Mutations at the interface between a nanobody and a YpoC family protein

The target is a YpoC family protein from Robertmurraya: MRKNDIQNGFLEWKTIEGRLGELIRIREKQETALLMDKGLSLFYKQLLLVNNMEPNLENKALKELKIKPINVEERLSFIQGRQGSFHSFKQLVELFKELEKQYAKKASLEKF

The starting nanobody, numbered sequentially along its chain, is: DVQLVESGGGLVQPGGSLRLSCAASGFFLEFSAMGWFRQAPGKEREFIGAIEGKSGSTFYAISEKGRFTISRDNSKNTLYLQMNSLRPEDTAVYYCAKSSYERLRSVSDVSYWGQGTLVTVSS

Computed backbone of the complex, before any changes:
Amino acid sequence: MRKNDIQNGFLEWKTIEGRLGELIRIREKQETALLMDKGLSLFYKQLLLVNNMEPNLENKALKELKIKPINVEERLSFIQGRQGSFHSFKQLVELFKELEKQYAKKASLEKF
Amino acid sequence: DVQLVESGGGLVQPGGSLRLSCAASGFFLEFSAMGWFRQAPGKEREFIGAIEGKSGSTFYAISEKGRFTISRDNSKNTLYLQMNSLRPEDTAVYYCAKSSYERLRSVSDVSYWGQGTLVTVSS
């Protein structure tokens, strides 16, 4: 059940990613910033789920999470200061890719 | 989803103090431009002050100079407003706000609002 939630979250991100790409292409900064909030909220949820936490019941400092992209604190700070920018969008894309890779590695190792 | 839930409002005597809390969920508060507004009866929402994301730098409206302090606890994902030397004119509904932009200075910068908490300053 949790594996389905995590995989569904990564699929949901692909939908959001596509819409963000279109908004940035047409230089719609306000809607981009708002949709980036939805993307960041999804990343928050995915990060907690991948660390075996319940997003609605638990809150934990980012530095305490074991499974996370490298330098995630600095990268999130950059994004949330400039949510309407192309560079922030690209950074969020990379954060999701890195988290998905780490999740896949974790899932493979837990079978052995 | 982004949610902001204010608490800590109530009745307080003039000269008193009150601390308001804003519990955030669905995002990491420590990286967001966050702030406080208030709305007195029959008036428009008024900016009180804001805290910048990672740096934690604060900015206050000139009218609130020295009486109000904005702070946060990133481990609890919670924003605070400490109000001192309260006056009847401070009676209002107080709102927590989040911006999707780098800075929060006015109503037009706000992307998400809390439900508000009522503060009544009366003898």

All structures and outcomes here are computed rather than measured, so each statement about binding is a prediction drawn from a modeled interface.

The first design carries S100G in the binder's CDR3, and predicted affinity increases greatly. Ser100 rests against target Ala33 and hydrogen bonds to target Asp37, whereas Gly100 makes a backbone-to-backbone hydrogen bond with target Gln83. Elsewhere, binder Lys98 gains a hydrogen bond to Gln83, the backbone of binder Phe28 bonds to target Gln80, and binder Val2 meets Asp37, although binder Gly26 and Tyr101 give up contacts. Removing the side chain probably lets the loop settle where its main chain can pair with the target's. This design becomes the running best.

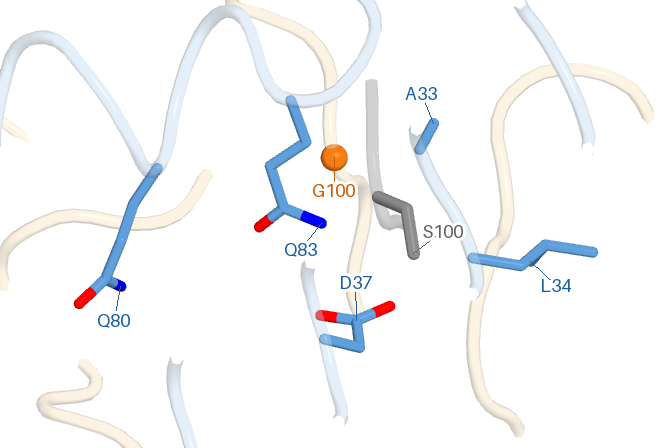
S100G is shown with the old side chain in gray, the new residue in orange, and target Ala33, Leu34, Asp37, Gln80 and Gln83 in blue. Here and below, any dashes link polar atoms that lie close in one sampled model; the text goes by what most predictions agree on, which may be fewer bonds.

Adding G26V in CDR1 makes predicted affinity much lower. Gly26 only grazes target Leu40, Ser41 and Tyr44, yet the valine variant cannot be placed reliably on the target. A branched side chain may crowd this spot or disfavor a backbone shape that glycine allows.

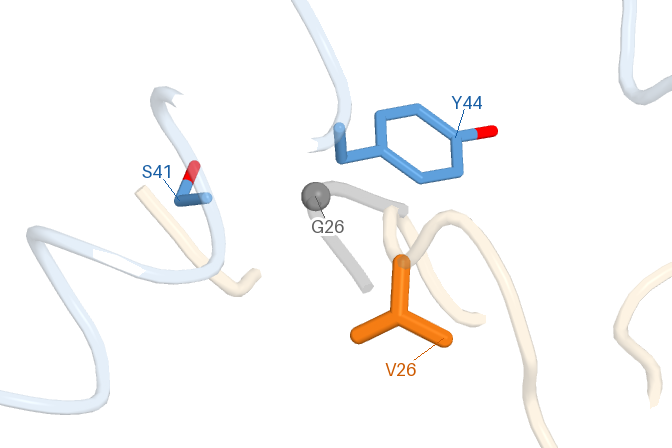
G26V is overlaid on the earlier design's pose, beside target Ser41 and Tyr44.

With Y112N in CDR3, the design ranks about level with the running best, which is kept. Tyr112 lies against target Asp37, and the smaller asparagine hardly reaches it. Binder Ser111 loses its hydrogen bond to Asp37, while binder Gly100 gains a main-chain bond with target Arg82. These changes may offset each other, and the aromatic ring appears dispensable.

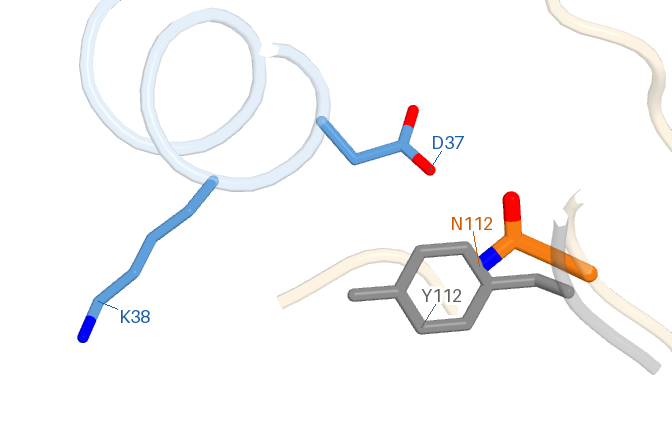
Y112N is shown with target Asp37 and Lys38.

The CDR3 mutations G100N and E102I come together, and predicted affinity decreases sharply. Asn100 hydrogen bonds to target Asp37 and Gly81 and touches target Gln83, but lacks the glycine's backbone bond to that residue. Ile102 loses the glutamate's backbone bond to Gly81 and its salt bridge with target Arg82. Binder Phe28 also loses its bond to target Gln80, and binder Glu30 approaches the like charge of target Glu73. The interface seems to shift unfavorably, though neither mutation can be blamed alone.

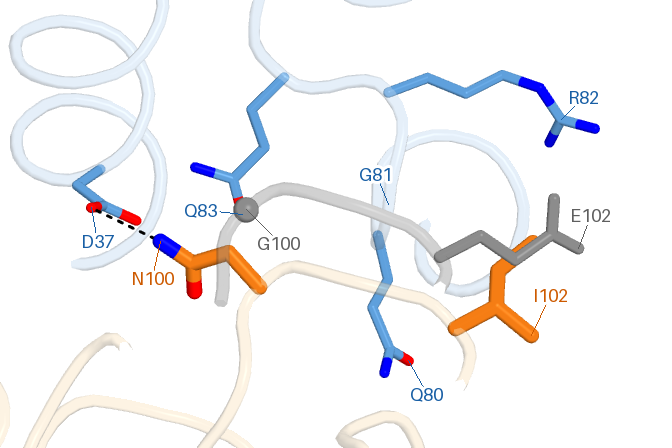
G100N and E102I are shown with target Asp37, Gly81, Arg82 and Gln83.

E102D leaves predicted affinity essentially unchanged and is not carried forward. The shorter aspartate keeps the backbone hydrogen bond with target Gly81 and sits against that residue, but forms no salt bridge with target Arg82. The salt bridge therefore seems to contribute little, at least while the negative charge and main-chain pairing remain.

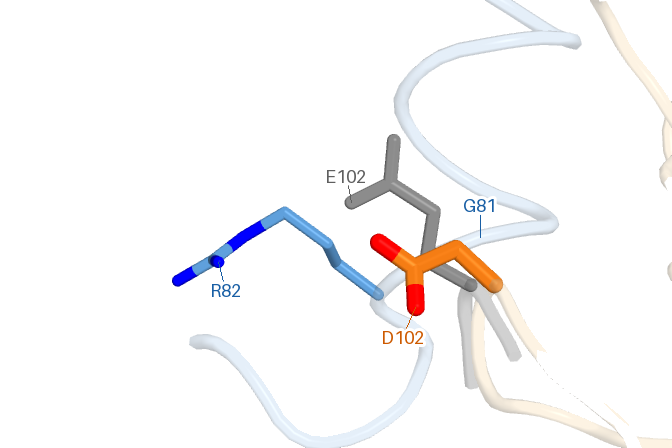
E102D appears beside target Gly81 and Arg82.

A design combining F31Y in CDR1 with K54R in CDR2 ranks lower than the running best. Tyr31 covers the same target residues as the phenylalanine: Leu62, Glu73, Leu76, Ser77 and Gln80. Lys54 skims Ser77, and Arg54 adds only faint contact with target Glu73 and Glu74. Binder Val2 parts from target Asp37, but the contacts do not clearly explain the decrease or assign it to either mutation.

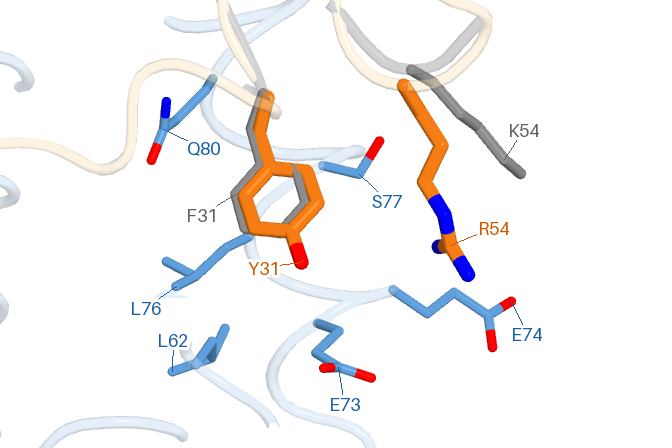
F31Y and K54R are shown with target Leu62, Glu73, Glu74, Leu76, Ser77 and Gln80.

Predicted affinity is far lower with F31K, and the model finds no dependable arrangement of the complex. Lysine might be expected to pair with target Glu73, but the ring it replaces also lies against target Leu62 and Leu76. A flexible, charged chain is probably a poor substitute on this partly nonpolar surface.

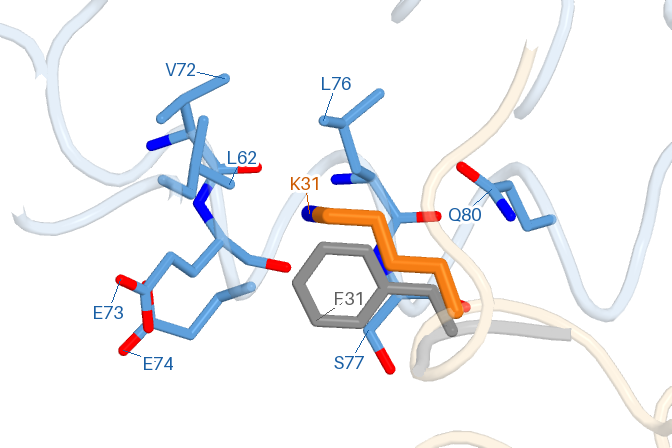
F31K is overlaid on the earlier design's pose, among target residues including Leu62, Glu73 and Leu76.

F31G also causes a large decrease in predicted affinity, leaving the binder's placement uncertain. Glycine has no side chain to cover the target helix from Glu73 to Gln80, and it may loosen CDR1. Since it introduces no charge, the result suggests that losing the ring is costly in itself.

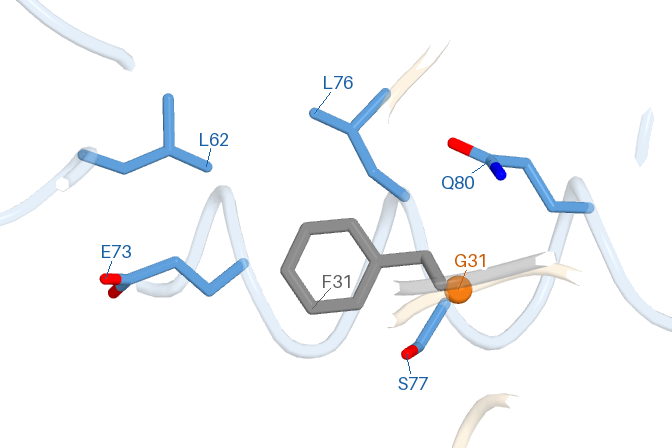
F31G is shown with target Leu62, Glu73, Leu76, Ser77 and Gln80.

At the neighboring CDR1 position, S32T ranks far lower. Ser32 hydrogen bonds to target Gln80, and although threonine retains a hydroxyl, the variant yields no trustworthy complex. Its extra methyl group may lack room or turn the hydroxyl away from its partner.

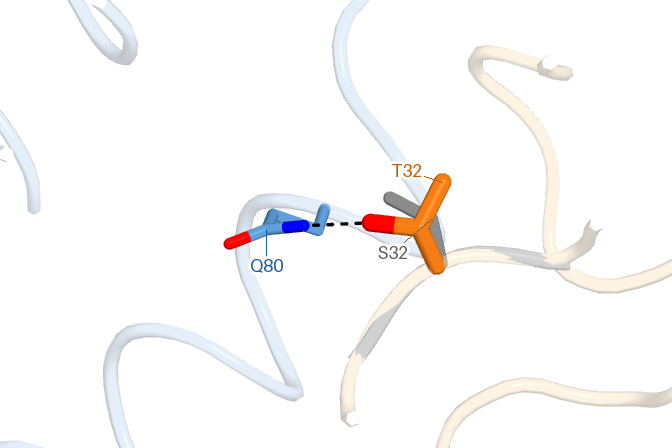
S32T appears beside target Gln80.

When G26N in CDR1 is paired with G100H in CDR3, predicted affinity decreases. Asn26 makes a backbone hydrogen bond to target Ser41 and leans on target Lys45. His100 contacts target Ala33 but gives up the main-chain bond with target Gln83. The contacts that binder Val2, Phe28 and Lys98 gained with S100G also disappear. This reversal suggests that a side chain at position 100 is unfavorable, although the pair does not isolate its effect.

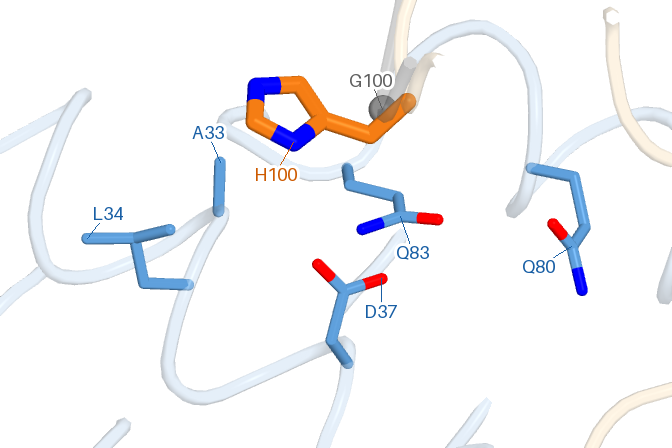
G100H is shown with target Ala33, Leu34, Asp37, Gln80 and Gln83.

The F31N design has much lower predicted affinity than the running best. No reliable structure of the complex emerges, so the reason must be inferred from the original contacts. A small polar amide presumably cannot replace the broad face that Phe31 presents to target Leu62, Leu76 and their neighbors.

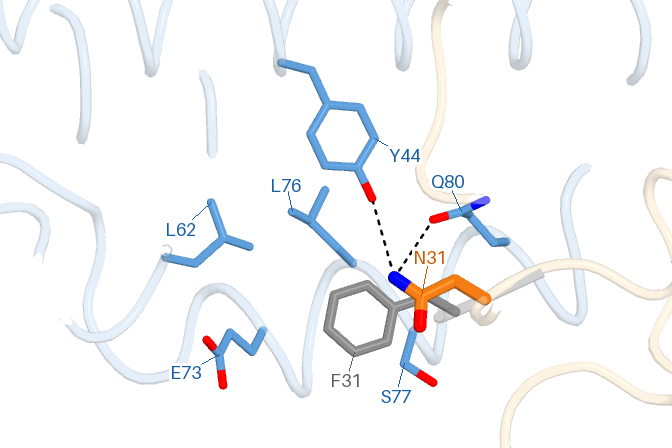
F31N is shown among target Tyr44, Leu62, Glu73, Leu76, Ser77 and Gln80.

Y101H in CDR3 makes no appreciable difference to predicted affinity, and the tyrosine stays. Tyr101 only brushes target Ala33, Gln80 and Gly81, and histidine keeps similarly light contact with Gln80 and Gly81. Such a peripheral role is consistent with tolerance of either ring.

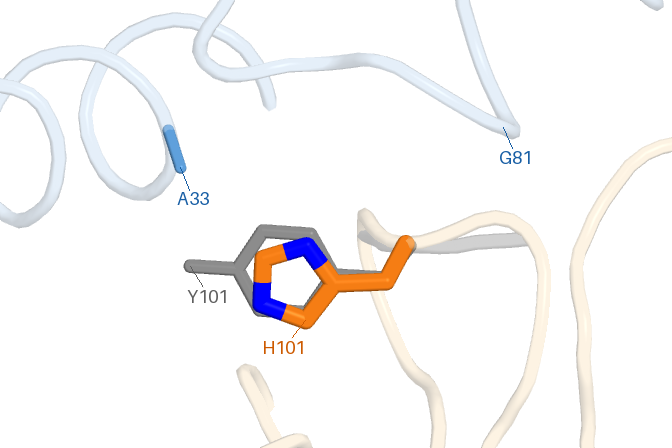
Y101H appears with target Ala33 and Gly81.

With K98R in CDR3, predicted affinity decreases steeply. Lys98 forms a salt bridge with target Asp37 and a hydrogen bond to target Gln83, while the arginine variant has no well-defined position on the target. Positive charge alone is evidently insufficient, perhaps because the larger, flat guanidinium group cannot fit where the lysine's amine does.

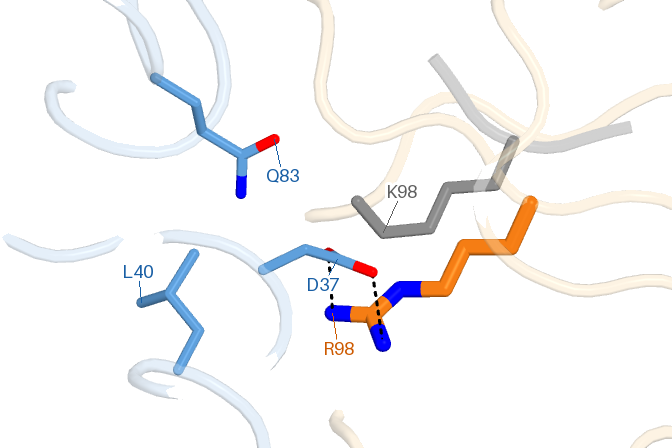
K98R is shown with target Asp37, Leu40 and Gln83.

The CDR1 mutation F27M ranks lower. Phenylalanine and methionine both make only marginal contact with target Tyr44 and Gln80. Binder Gly26 regains a backbone bond to target Ser41, and binder Val2 loses contact with target Asp37. These small changes offer no clear explanation, though the ring may help to shape the loop.

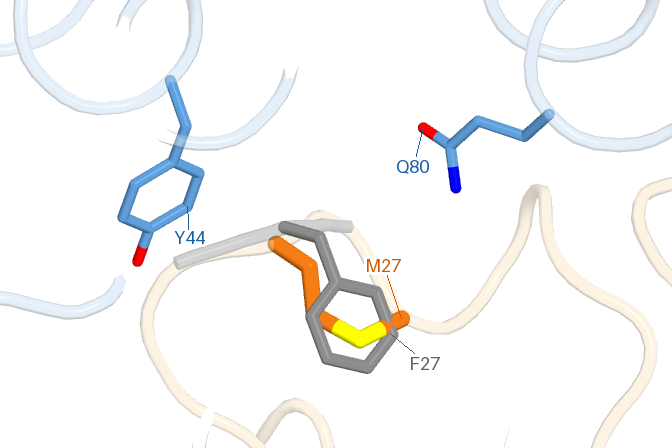
F27M appears beside target Tyr44 and Gln80.

S111T and Y112R are introduced together in CDR3, and predicted affinity is higher. Thr111 preserves the serine's hydrogen bond to target Asp37 and adds contact with target Ala33 and Leu34, nonpolar residues that suit its methyl group. Binder Tyr101 also settles against Ala33. Arg112 touches Asp37 less than the tyrosine does, but brings a complementary charge nearby. Either mutation could account for the gain, and both join S100G in the running best.

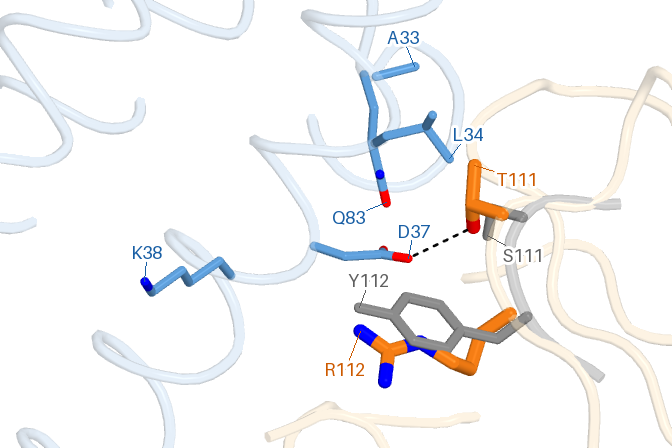
S111T and Y112R are shown with target Ala33, Leu34, Asp37, Lys38 and Gln83.

On this new background, F31D ranks far lower and gives no credible binding geometry. Aspartate removes the ring from target Leu62 and Leu76 and would put a negative charge near target Glu73. Repulsion may contribute, but the similar results with lysine, glycine and asparagine point to lost packing as the shared cause.

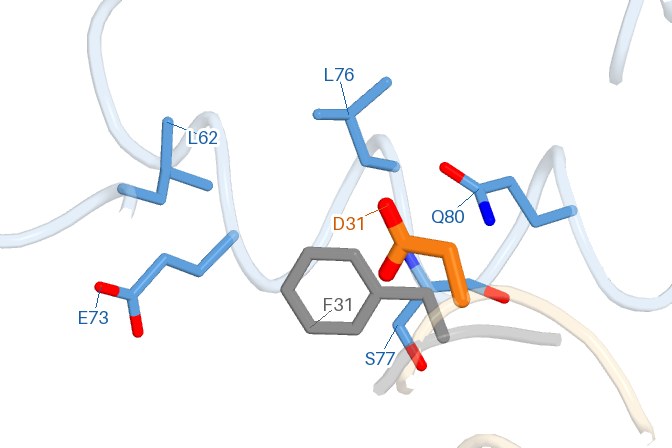
F31D is overlaid on the earlier design's pose, with target Leu62, Glu73, Leu76, Ser77 and Gln80.

The CDR3 pair S99D and E102R lowers predicted affinity greatly. In the running best, Ser99 lightly touches target Gln80 and Gln83, while Glu102 bonds to the backbone of target Gly81 and pairs with target Arg82. The variant's placement is too uncertain to show new contacts. Arg102 might repel Arg82, or Asp99 might bury a charge without a partner, and these possibilities cannot be separated.

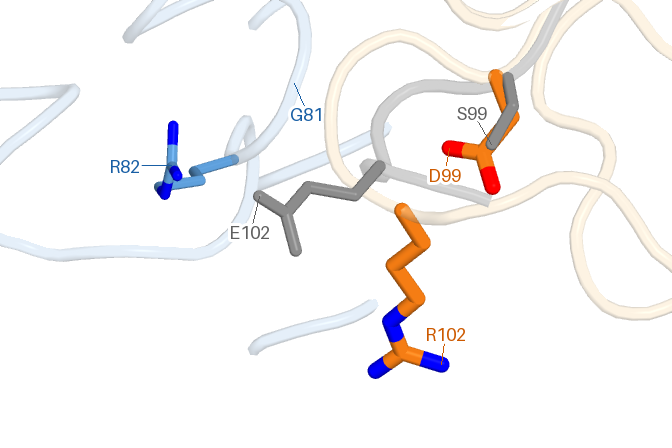
S99D and E102R are overlaid on the earlier design's pose, with target Gly81 and Arg82.

Predicted affinity increases with F28V in CDR1. Phe28 reaches target Tyr44, Leu47, Leu62 and Leu76, and of these valine retains only Tyr44, while keeping the backbone bond to target Gln80. Binder Phe27 now rests on Tyr44 and binder Lys98 lies more snugly against target Asp37, although binder Phe31 loses Leu62. The smaller residue may let its neighbors seat better, outweighing its own lost contacts. The mutation enters the running best.

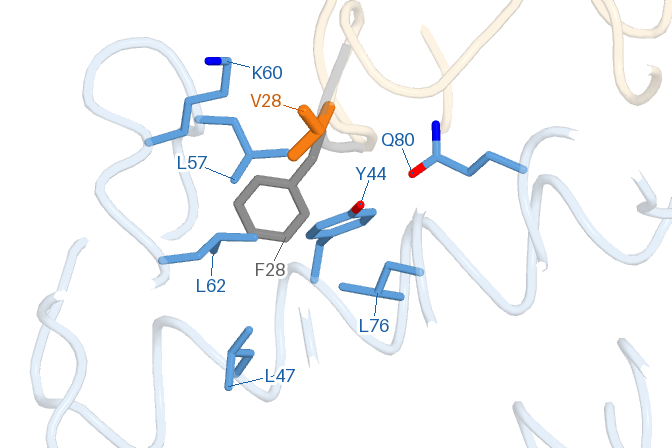
F28V is shown among target residues including Tyr44, Leu47, Leu62, Leu76 and Gln80.

The design with T111D in CDR3 ranks much lower. Threonine's contact with target Ala33 and Leu34 and its hydrogen bond to target Asp37 give way to a carboxylate close to that same aspartate. Binder Phe27, Lys98 and Tyr101 also lose packing against the target. Repulsion between the acids probably disturbs the interface well beyond the mutated site.

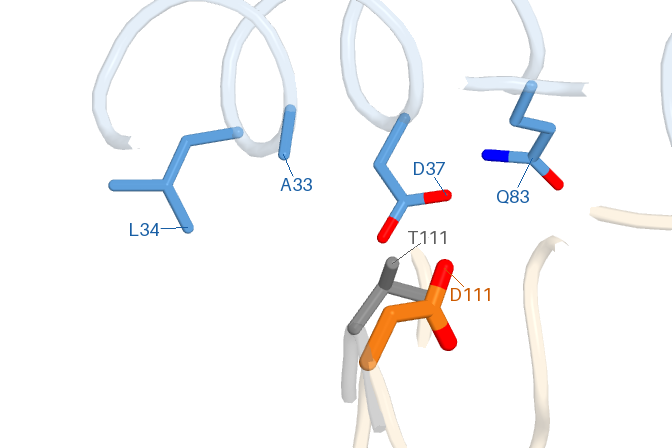
T111D is shown with target Ala33, Leu34, Asp37 and Gln83.

The best design overall carries F28V, S100G, S111T and Y112R. Its interface is modeled with confidence, and its predicted affinity is far higher than that of the starting nanobody.

Its sequence is: DVQLVESGGGLVQPGGSLRLSCAASGFVLEFSAMGWFRQAPGKEREFIGAIEGKSGSTFYAISEKGRFTISRDNSKNTLYLQMNSLRPEDTAVYYCAKSGYERLRSVSDVTRWGQGTLVTVSS

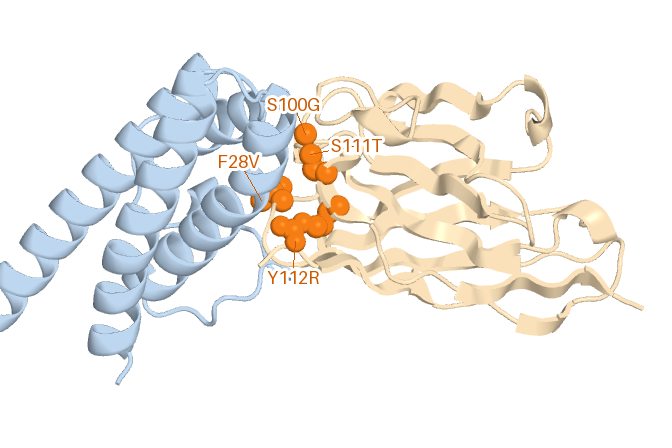
The final complex is shown with the target in pale blue, the binder in pale orange, and the side chains that differ from the start as orange spheres.

Against this target, the predictions favor an interface carried by CDR1 and CDR3. In CDR1, they favor phenylalanine at position 31, covering target Glu73, Leu76, Ser77 and Gln80, and serine at 32, hydrogen bonding to Gln80. Binder Phe27 and Val28 share target Tyr44, with phenylalanine preferred to methionine at 27 and the compact valine preferred to phenylalanine at 28. Glycine remains the best supported choice at 26.

In CDR3, the predictions favor glycine at 100, whose backbone, with that of binder Glu102, pairs with the target loop from Gly81 to Gln83. Around target Asp37 they favor hydrogen bond donors and positive charge: lysine specifically at 98, and the binder pair Thr111 and Arg112, the latter forming a salt bridge in the final model. There is some latitude for histidine at 101, aspartate at 102 and asparagine at 112. The changes to avoid, for predicted affinity, are small or charged residues at 31, an acid at 111 facing Asp37, and added bulk at 26, 32, 98 or 100, even where the mutation looks conservative.